Mutating a minibinder against a DUF2251 protein

The starting design was an 81-residue helical minibinder that laid its first and third helices across the strands of a DUF2251 domain-containing protein from an unclassified Hyphomicrobium. All structures and binding changes here were predicted by computation, and none was measured.

Target: MEKDIFESSVRSLGDLAGVFECDGDDGYFFLFDLKKASGTQGSGVIYVNSASADFGASDVSIKWSKSEDVVGLYIRGILWAAFDQQGRKFGGDYGTQIAPKIPNRVVDQFN

Starting binder: MEDREELEERIREAIKYMRKIVRIIVQQYGDSGGEPASRDDIKRQVRELGDGEWDDFMVDLMVNQVLRELRRQERRRRRRQ

Folding the sequences together gives this model.
């Protein structure tokens, strides 16, 4: 059976999206600029996991902060990866780190 | 303006296409069982299969995905030996 996960979340302006794709072994969190031509829309990538994922589709969600300045990937309720609207990257490396390395300033934007 | 569902479907199709290119290249090198793939060779193949439609950022991303998968396959082969 295929273990692929695909999730996306487009912010209300329709110009940016967070995208998570995982094939059961490798997971990638992308920032897409939807105003660009196809094939040039990727503007950021965070490598999330390099070993067998211990999570499934029901365990992940993509959320935009209230101001929609930050987009994050949550795994089992914990923020593991994030982009700000300039494409700055935070976190990643799920499964090789005990906890995500995301500044509290970024985490707090989701509250 | 496109609605959110249409935008999300276009994203899904783009990711599917990207992953198809990666899988084709990984299969080609995996079937050969031969010499380690060079980054330059992989990049050339990504551009060829993508018909020049992907920018440098996306091309480099796909190259990294290919290399990561090939390294995983090589580790699995070594464990079976």
């Amino acid at each position: 059976m295929e273990k692929d996960i695909f999730e996306s979340s487009v912010r209300s302006l329709g110009d940016l999206a967070g995208v998570f794709e995982c094939d059961g072994d490798d997971g990638y969190f992308f920032l897409f600029d939807l105003k660009k031509a196809s094939g040039t829309q990727g503007s950021g990538v965070i490598y999330v996991n390099s070993a067998s994922a211990d999570f499934g589709a029901s365990d992940v969600s993509i959320k935009w902060s209230k101001s929609e300045d930050v987009v994050g990937l949550y795994i089992r309720g914990i923020l593991w990866a994030a982009f700000d609207q300039q494409g700055r990257k935070f976190g990643g490396d799920y499964g090789t780190q005990i906890a995500p390395k995301i500044p509290n300033r970024v985490v707090d934007q989701f509250n | 303006m496109e609605d959110r569902e249409e935008l999300e479907e276009r994203i899904r199709e783009a990711i599917k296409y990207m992953r198809k290119i990666v899988r084709i290249i990984v299969q080609q090198y995996g079937d050969s069982g031969g010499e380690p793939a060079s980054r330059d060779d992989i990049k050339r193949q990504v551009r060829e299969l993508g018909d020049g439609e992907w920018d440098d950022f996306m091309v480099d991303l796909m190259v990294n995905q290919v290399l990561r998968e090939l390294r995983r396959q090589e580790r699995r082969r070594r464990r079976r030996q």

The binder's Ile11 and Ile15 rested on a greasy target patch that included Phe6, Val19, Phe30 and Phe32. Its Asp55 and Phe57 lay along the target's Gly39 to Val45, while its arginines faced an acidic edge from Glu21 to Asp26. This design served as the current lead.

Our model suggested that R19E, Q65N and R76N together severely hindered recognition of the target. No reliable pose emerged. Arg19 in helix 1 had paired with the target's Glu21 and Asp23, so glutamate there probably met repulsion. In helix 3, Gln65 had touched the target's Tyr28, and Arg76 its Asp25.

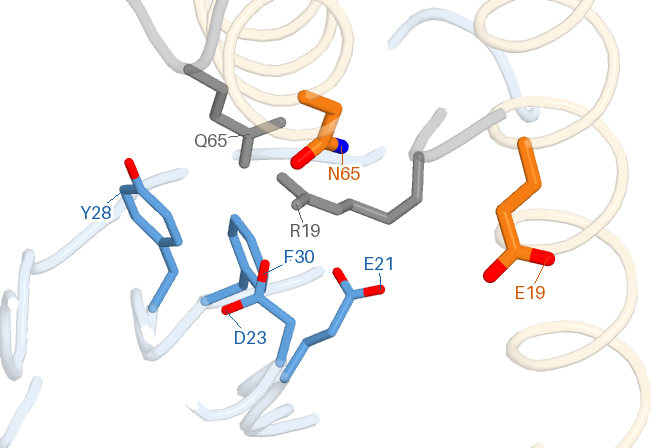
R19E and Q65N near the target's Glu21, Asp23 and Tyr28, with old side chains gray, new ones orange and target residues blue. Here and below, any dashes link polar atoms that lie close in one sampled model; the discussion ignores those that don't recur across predictions.

I15V with D55P, against the current lead, gave the lead a large predicted advantage. The mutant found no convincing placement. Valine shortens a side chain that had reached the target's aromatic patch, and proline may have distorted the loop backbone that hydrogen-bonded to the target's Gly39.

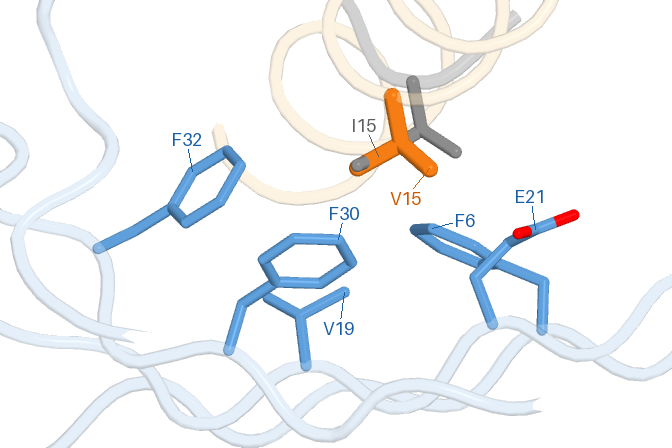
I15V beside the target's Phe6, Phe30 and Phe32.

With M1I, R10L and F57H, the binder was predicted to underperform the lead badly. Its pose was uncertain. Only Phe57, in helix 3, had made steady contact, covering the target's Gly42 to Val45, a stretch that may suit polar histidine poorly.

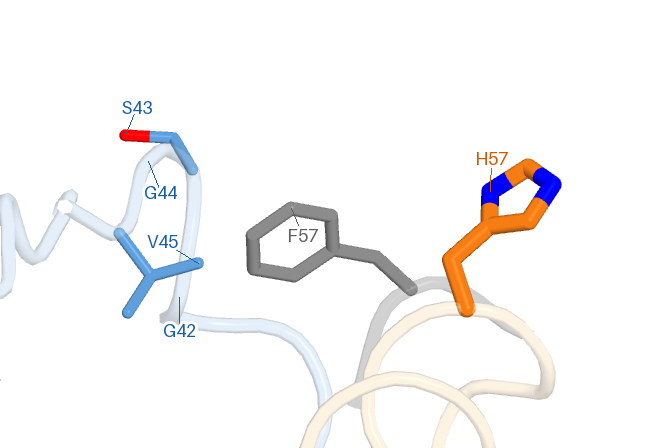
F57H, laid onto the earlier pose, by the target's Gly42 to Val45.

Introducing R4Q, E8P and R76F brought a steep decline in predicted binding. No dependable complex formed. Arg4 and Glu8 in helix 1 had both leaned on the target's Val10, and phenylalanine could not replace Arg76's salt bridge.

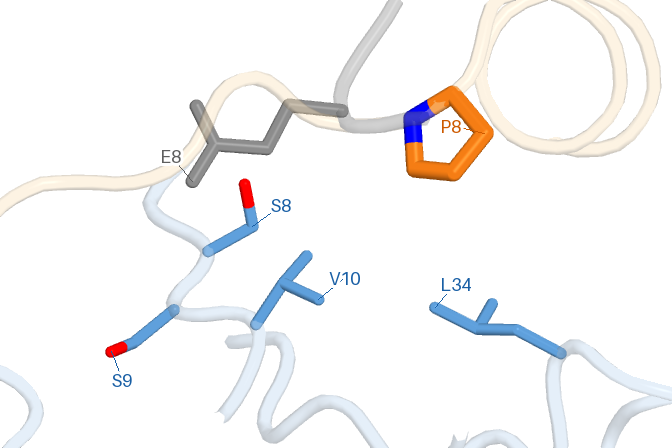
E8P, laid onto the earlier pose, near the target's Ser8, Ser9 and Val10.

Where L7V, M18R and R19H were made in helix 1, predicted affinity fell sharply. Val7 kept the target's Leu34 but lost Val10. Arg18 traded packing on the target's Phe30 for a salt bridge to Glu21, which His19 merely hydrogen-bonded. The new charge pair apparently could not repay these losses.

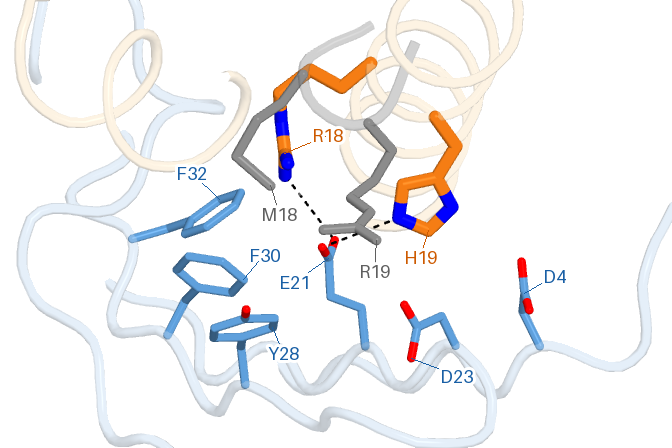
M18R and R19H near the target's Glu21, Asp23 and Phe30.

The model suggested that R4M, F57L and R76M greatly hindered recognition. Met4 still touched the target's Val10, but Leu57 reached only Ser43, Met76 let go of Asp25, and the backbone bond to Gly39 vanished. A flat ring may cover this glycine-rich stretch better than a branched chain.

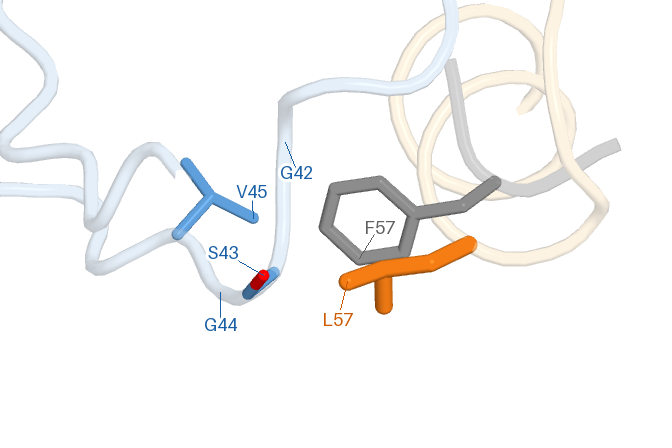
F57L against the target's Gly42 to Val45.

R4L, I11L and Q65M versus the lead was a predicted tie, and the lead stayed. Leu11 held the target's Val19 and Phe32 but lost Phe6 and Leu34. Leu4 added the target's Ser12, and Met65 stayed on Tyr28, so gains and losses may have cancelled.

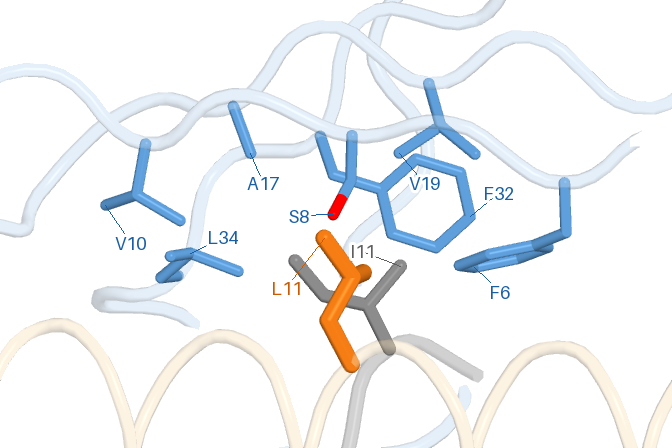
I11L among the target's Phe6, Val19, Phe32 and Leu34.

Carrying D55W, M58L and R76Q, the binder was computed to fall far short of the lead. The pose shifted, and neither Trp55 nor Gln76 held steady contact. Leu58 in helix 3 left the target's Gly42 and only grazed Phe30 and Phe32. Tryptophan may have been too bulky for the loop junction.

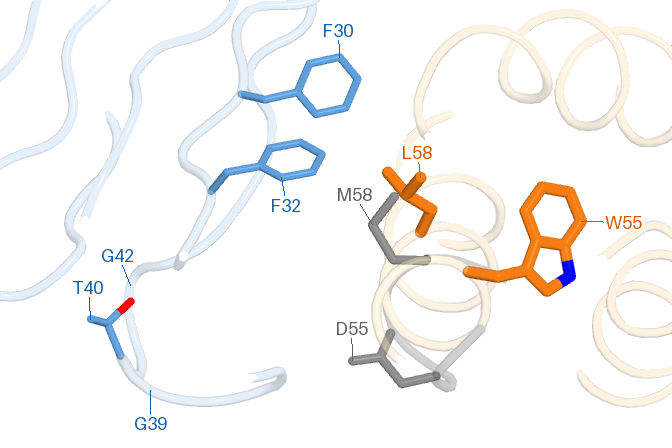
D55W and M58L near the target's Phe30, Phe32, Gly39 and Gly42.

Introducing A14V, D55N and N64D brought an improvement in predicted binding, and this mutant became the current lead. In helix 1, Val14 reached the target's Phe32 and Ser38, where alanine had made no lasting contact. Asn55 preserved the backbone bond to the target's Gly39, while Asp64 in helix 3 held nothing steadily. The added packing is a plausible cause, though no mutation was tested alone.

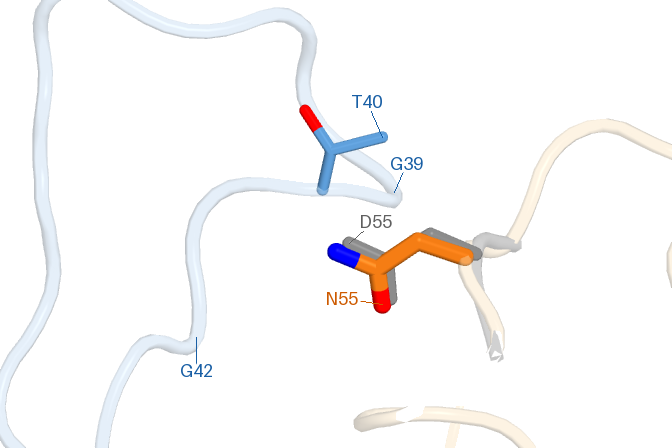
D55N beside the target's Gly39, Thr40 and Gly42.

Where E8F and R19Y were made, modelled affinity dropped far below the new lead's. Phe8 moved from the target's Val10 to Phe6. Tyr19 still touched the target's Glu21 but formed no salt bridges, suggesting that this acidic edge needed charge more than bulk.

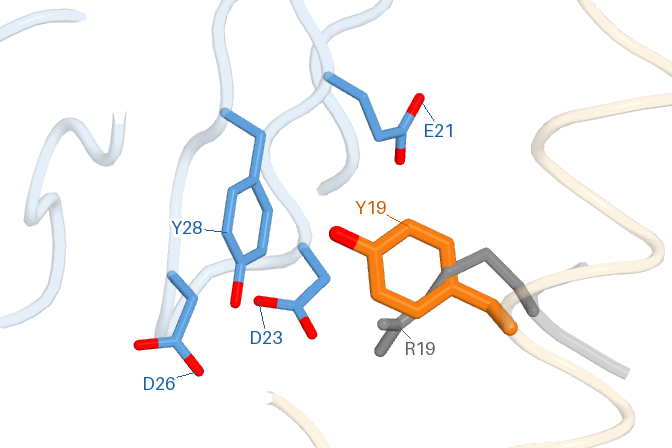
R19Y facing the target's Glu21 and Asp23.

Our model suggested that I11W, F57T and R72Y severely hindered recognition. No pose could be trusted. Tryptophan may have crowded Ile11's site, threonine offered less surface than Phe57, and tyrosine lacked the charge that had paired Arg72, in helix 3, with the target's Asp25 and Asp26.

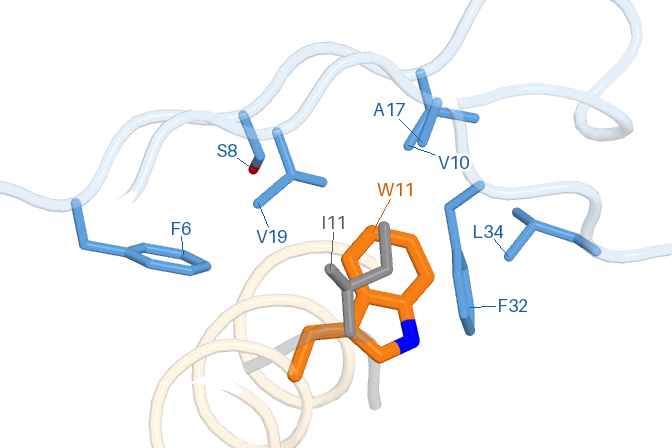
I11W among the target's Phe6, Val19, Phe32 and Leu34.

R12F and R68Y versus the lead gave the lead a predicted advantage. Phe12 in helix 1 touched the target's Phe6, as arginine had. Tyr68 in helix 3 kept the target's Tyr47 but lost the hydrogen bond to Tyr28, and the binder's Phe57 slipped off Gly44 and Val45. Helix 3 seemed less well seated.

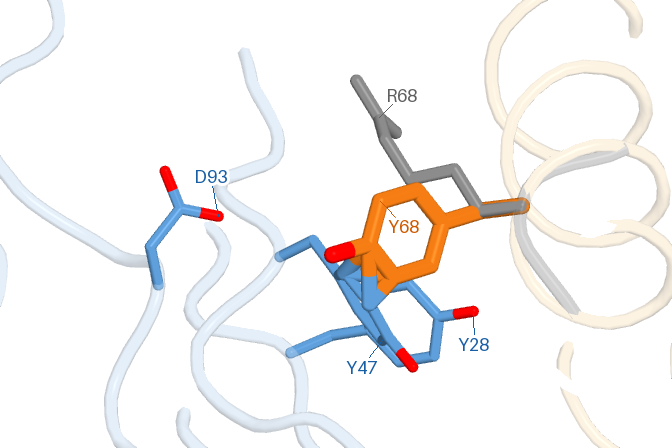
R68Y near the target's Tyr28 and Tyr47, with the old binder laid onto the new pose.

With M58F and L61Y in helix 3, the binder was predicted to outperform the lead, and replaced it. Met58 had touched only the target's Gly42, whereas Phe58 also reached Phe30, Phe32, Gly39 and Gln41. Tyr61 gave up the target's Val45, kept Tyr28 and Phe30, and hydrogen-bonded to Glu21. Together the rings probably filled the aromatic patch more fully, with a hydroxyl suited to its acidic rim.

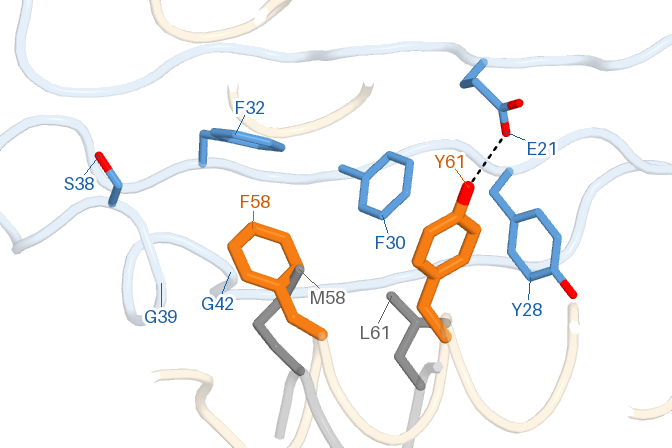
M58F and L61Y against the target's Glu21, Tyr28, Phe30 and Phe32.

Introducing R4P and I11H brought a large decline in computed binding. The binder had no settled position. Histidine put a polar ring where Ile11 had met greasy target residues, a likely mismatch, though the proline may also have contributed.

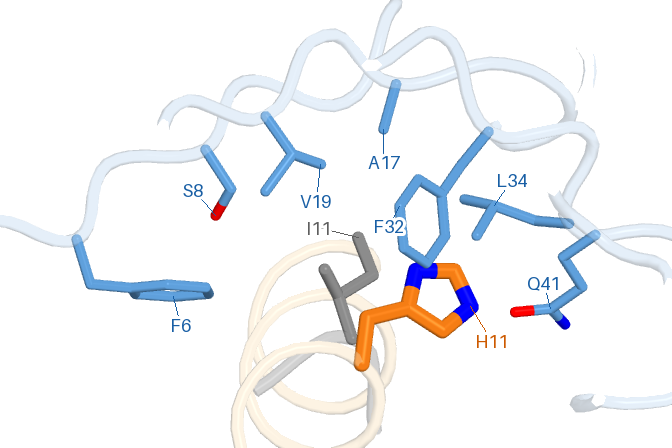
I11H, laid onto the earlier pose, near the target's Phe6, Val19 and Phe32.

Where M1L, I11P and Q65H were made, predicted affinity plunged. Pro11 kept the target's Val19 and Phe32 but lost Phe6 and Leu34. His65 bonded to the target's Tyr28 as glutamine had, and the terminal Leu1 lost methionine's faint touch on Leu13. These changes did not clearly explain so large a drop.

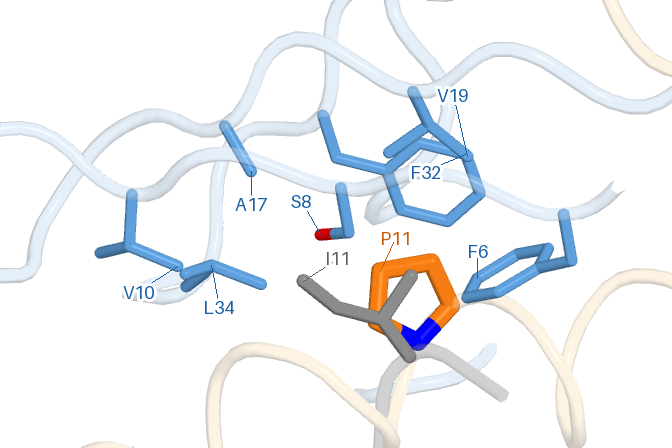
I11P near the target's Phe6, Val19, Phe32 and Leu34.

The model suggested that R19M, E53L and F57K greatly hindered recognition. No credible pose was found. The loop residue Glu53 had only brushed the target, so likelier causes were the loss of Arg19's charge, then paired with the target's Asp4 and Glu21, and of Phe57's ring.

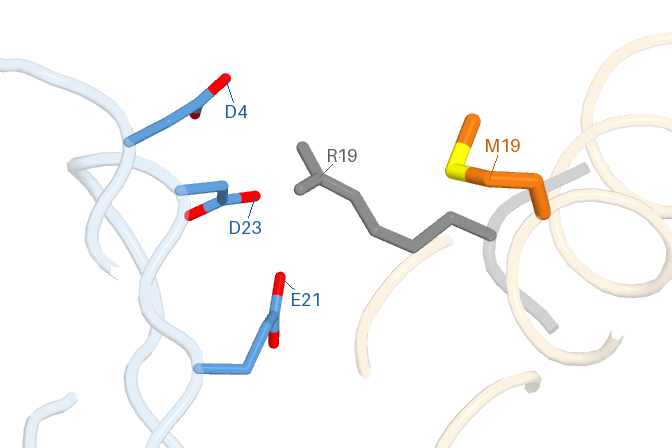
R19M, laid onto the earlier pose, near the target's Asp4, Glu21 and Asp23.

D3L, I11P and Q65H versus the lead gave the mutant the predicted advantage, and it took over. This time Pro11 retained the target's Leu34 alongside Val19 and Phe32. His65 hydrogen-bonded to the target's Asp23 and touched Asp26 and Tyr28, while the binder's Glu8 settled against Ser8 and Ser9. Yet Leu3 in helix 1, like the aspartate before it, made no steady contact. The contacts left it unclear why having D3L instead of M1L reversed the outcome.

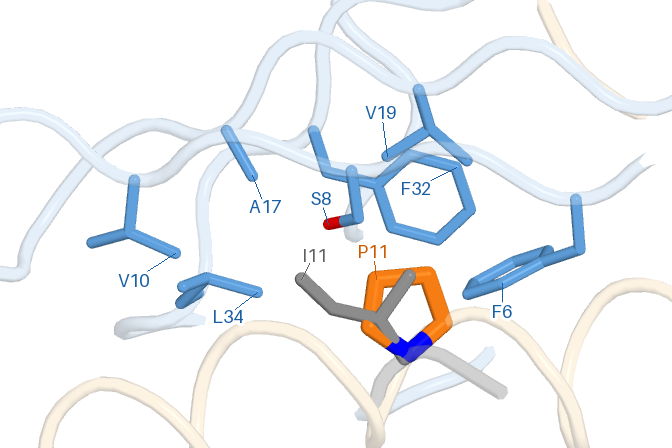
I11P among the target's Val19, Phe32 and Leu34.

That mutant was the best overall, predicted to bind far better than the start, with a confidently modelled interface. It carried D3L, I11P, A14V, D55N, M58F, L61Y, N64D and Q65H.

Final binder: MELREELEERPREVIKYMRKIVRIIVQQYGDSGGEPASRDDIKRQVRELGDGEWNDFFVDYMVDHVLRELRRQERRRRRRQ

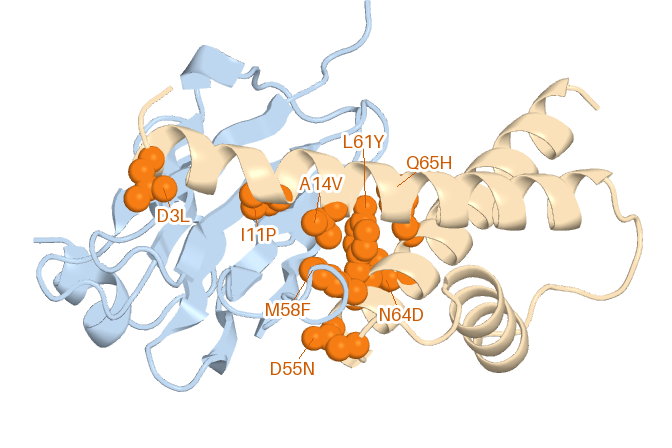
The final complex, with the target pale blue, the binder pale orange and the mutated side chains as orange spheres.

The predictions favor a binder that covers the target's Val19, Phe30 and Phe32 with compact nonpolar side chains at binder positions 11, 14 and 15, joined by aromatic rings at 58 and 61. They also favor phenylalanine at 57 over the target's glycine-rich stretch, and a small polar residue at 55 that preserves the backbone bond to Gly39. Along the target's acidic edge, they favor arginine at binder positions 19 and 72, with hydrogen-bonding side chains at 61 and 65.

They argue against bulky or polar rings at 11, proline or tryptophan at 55, and replacing Arg19, Phe57 or Arg76, although Arg76 made no steady contact in the final model. Proline at 11 worked in only one of its two settings. Since every mutant combined mutations, these preferences remain inferences.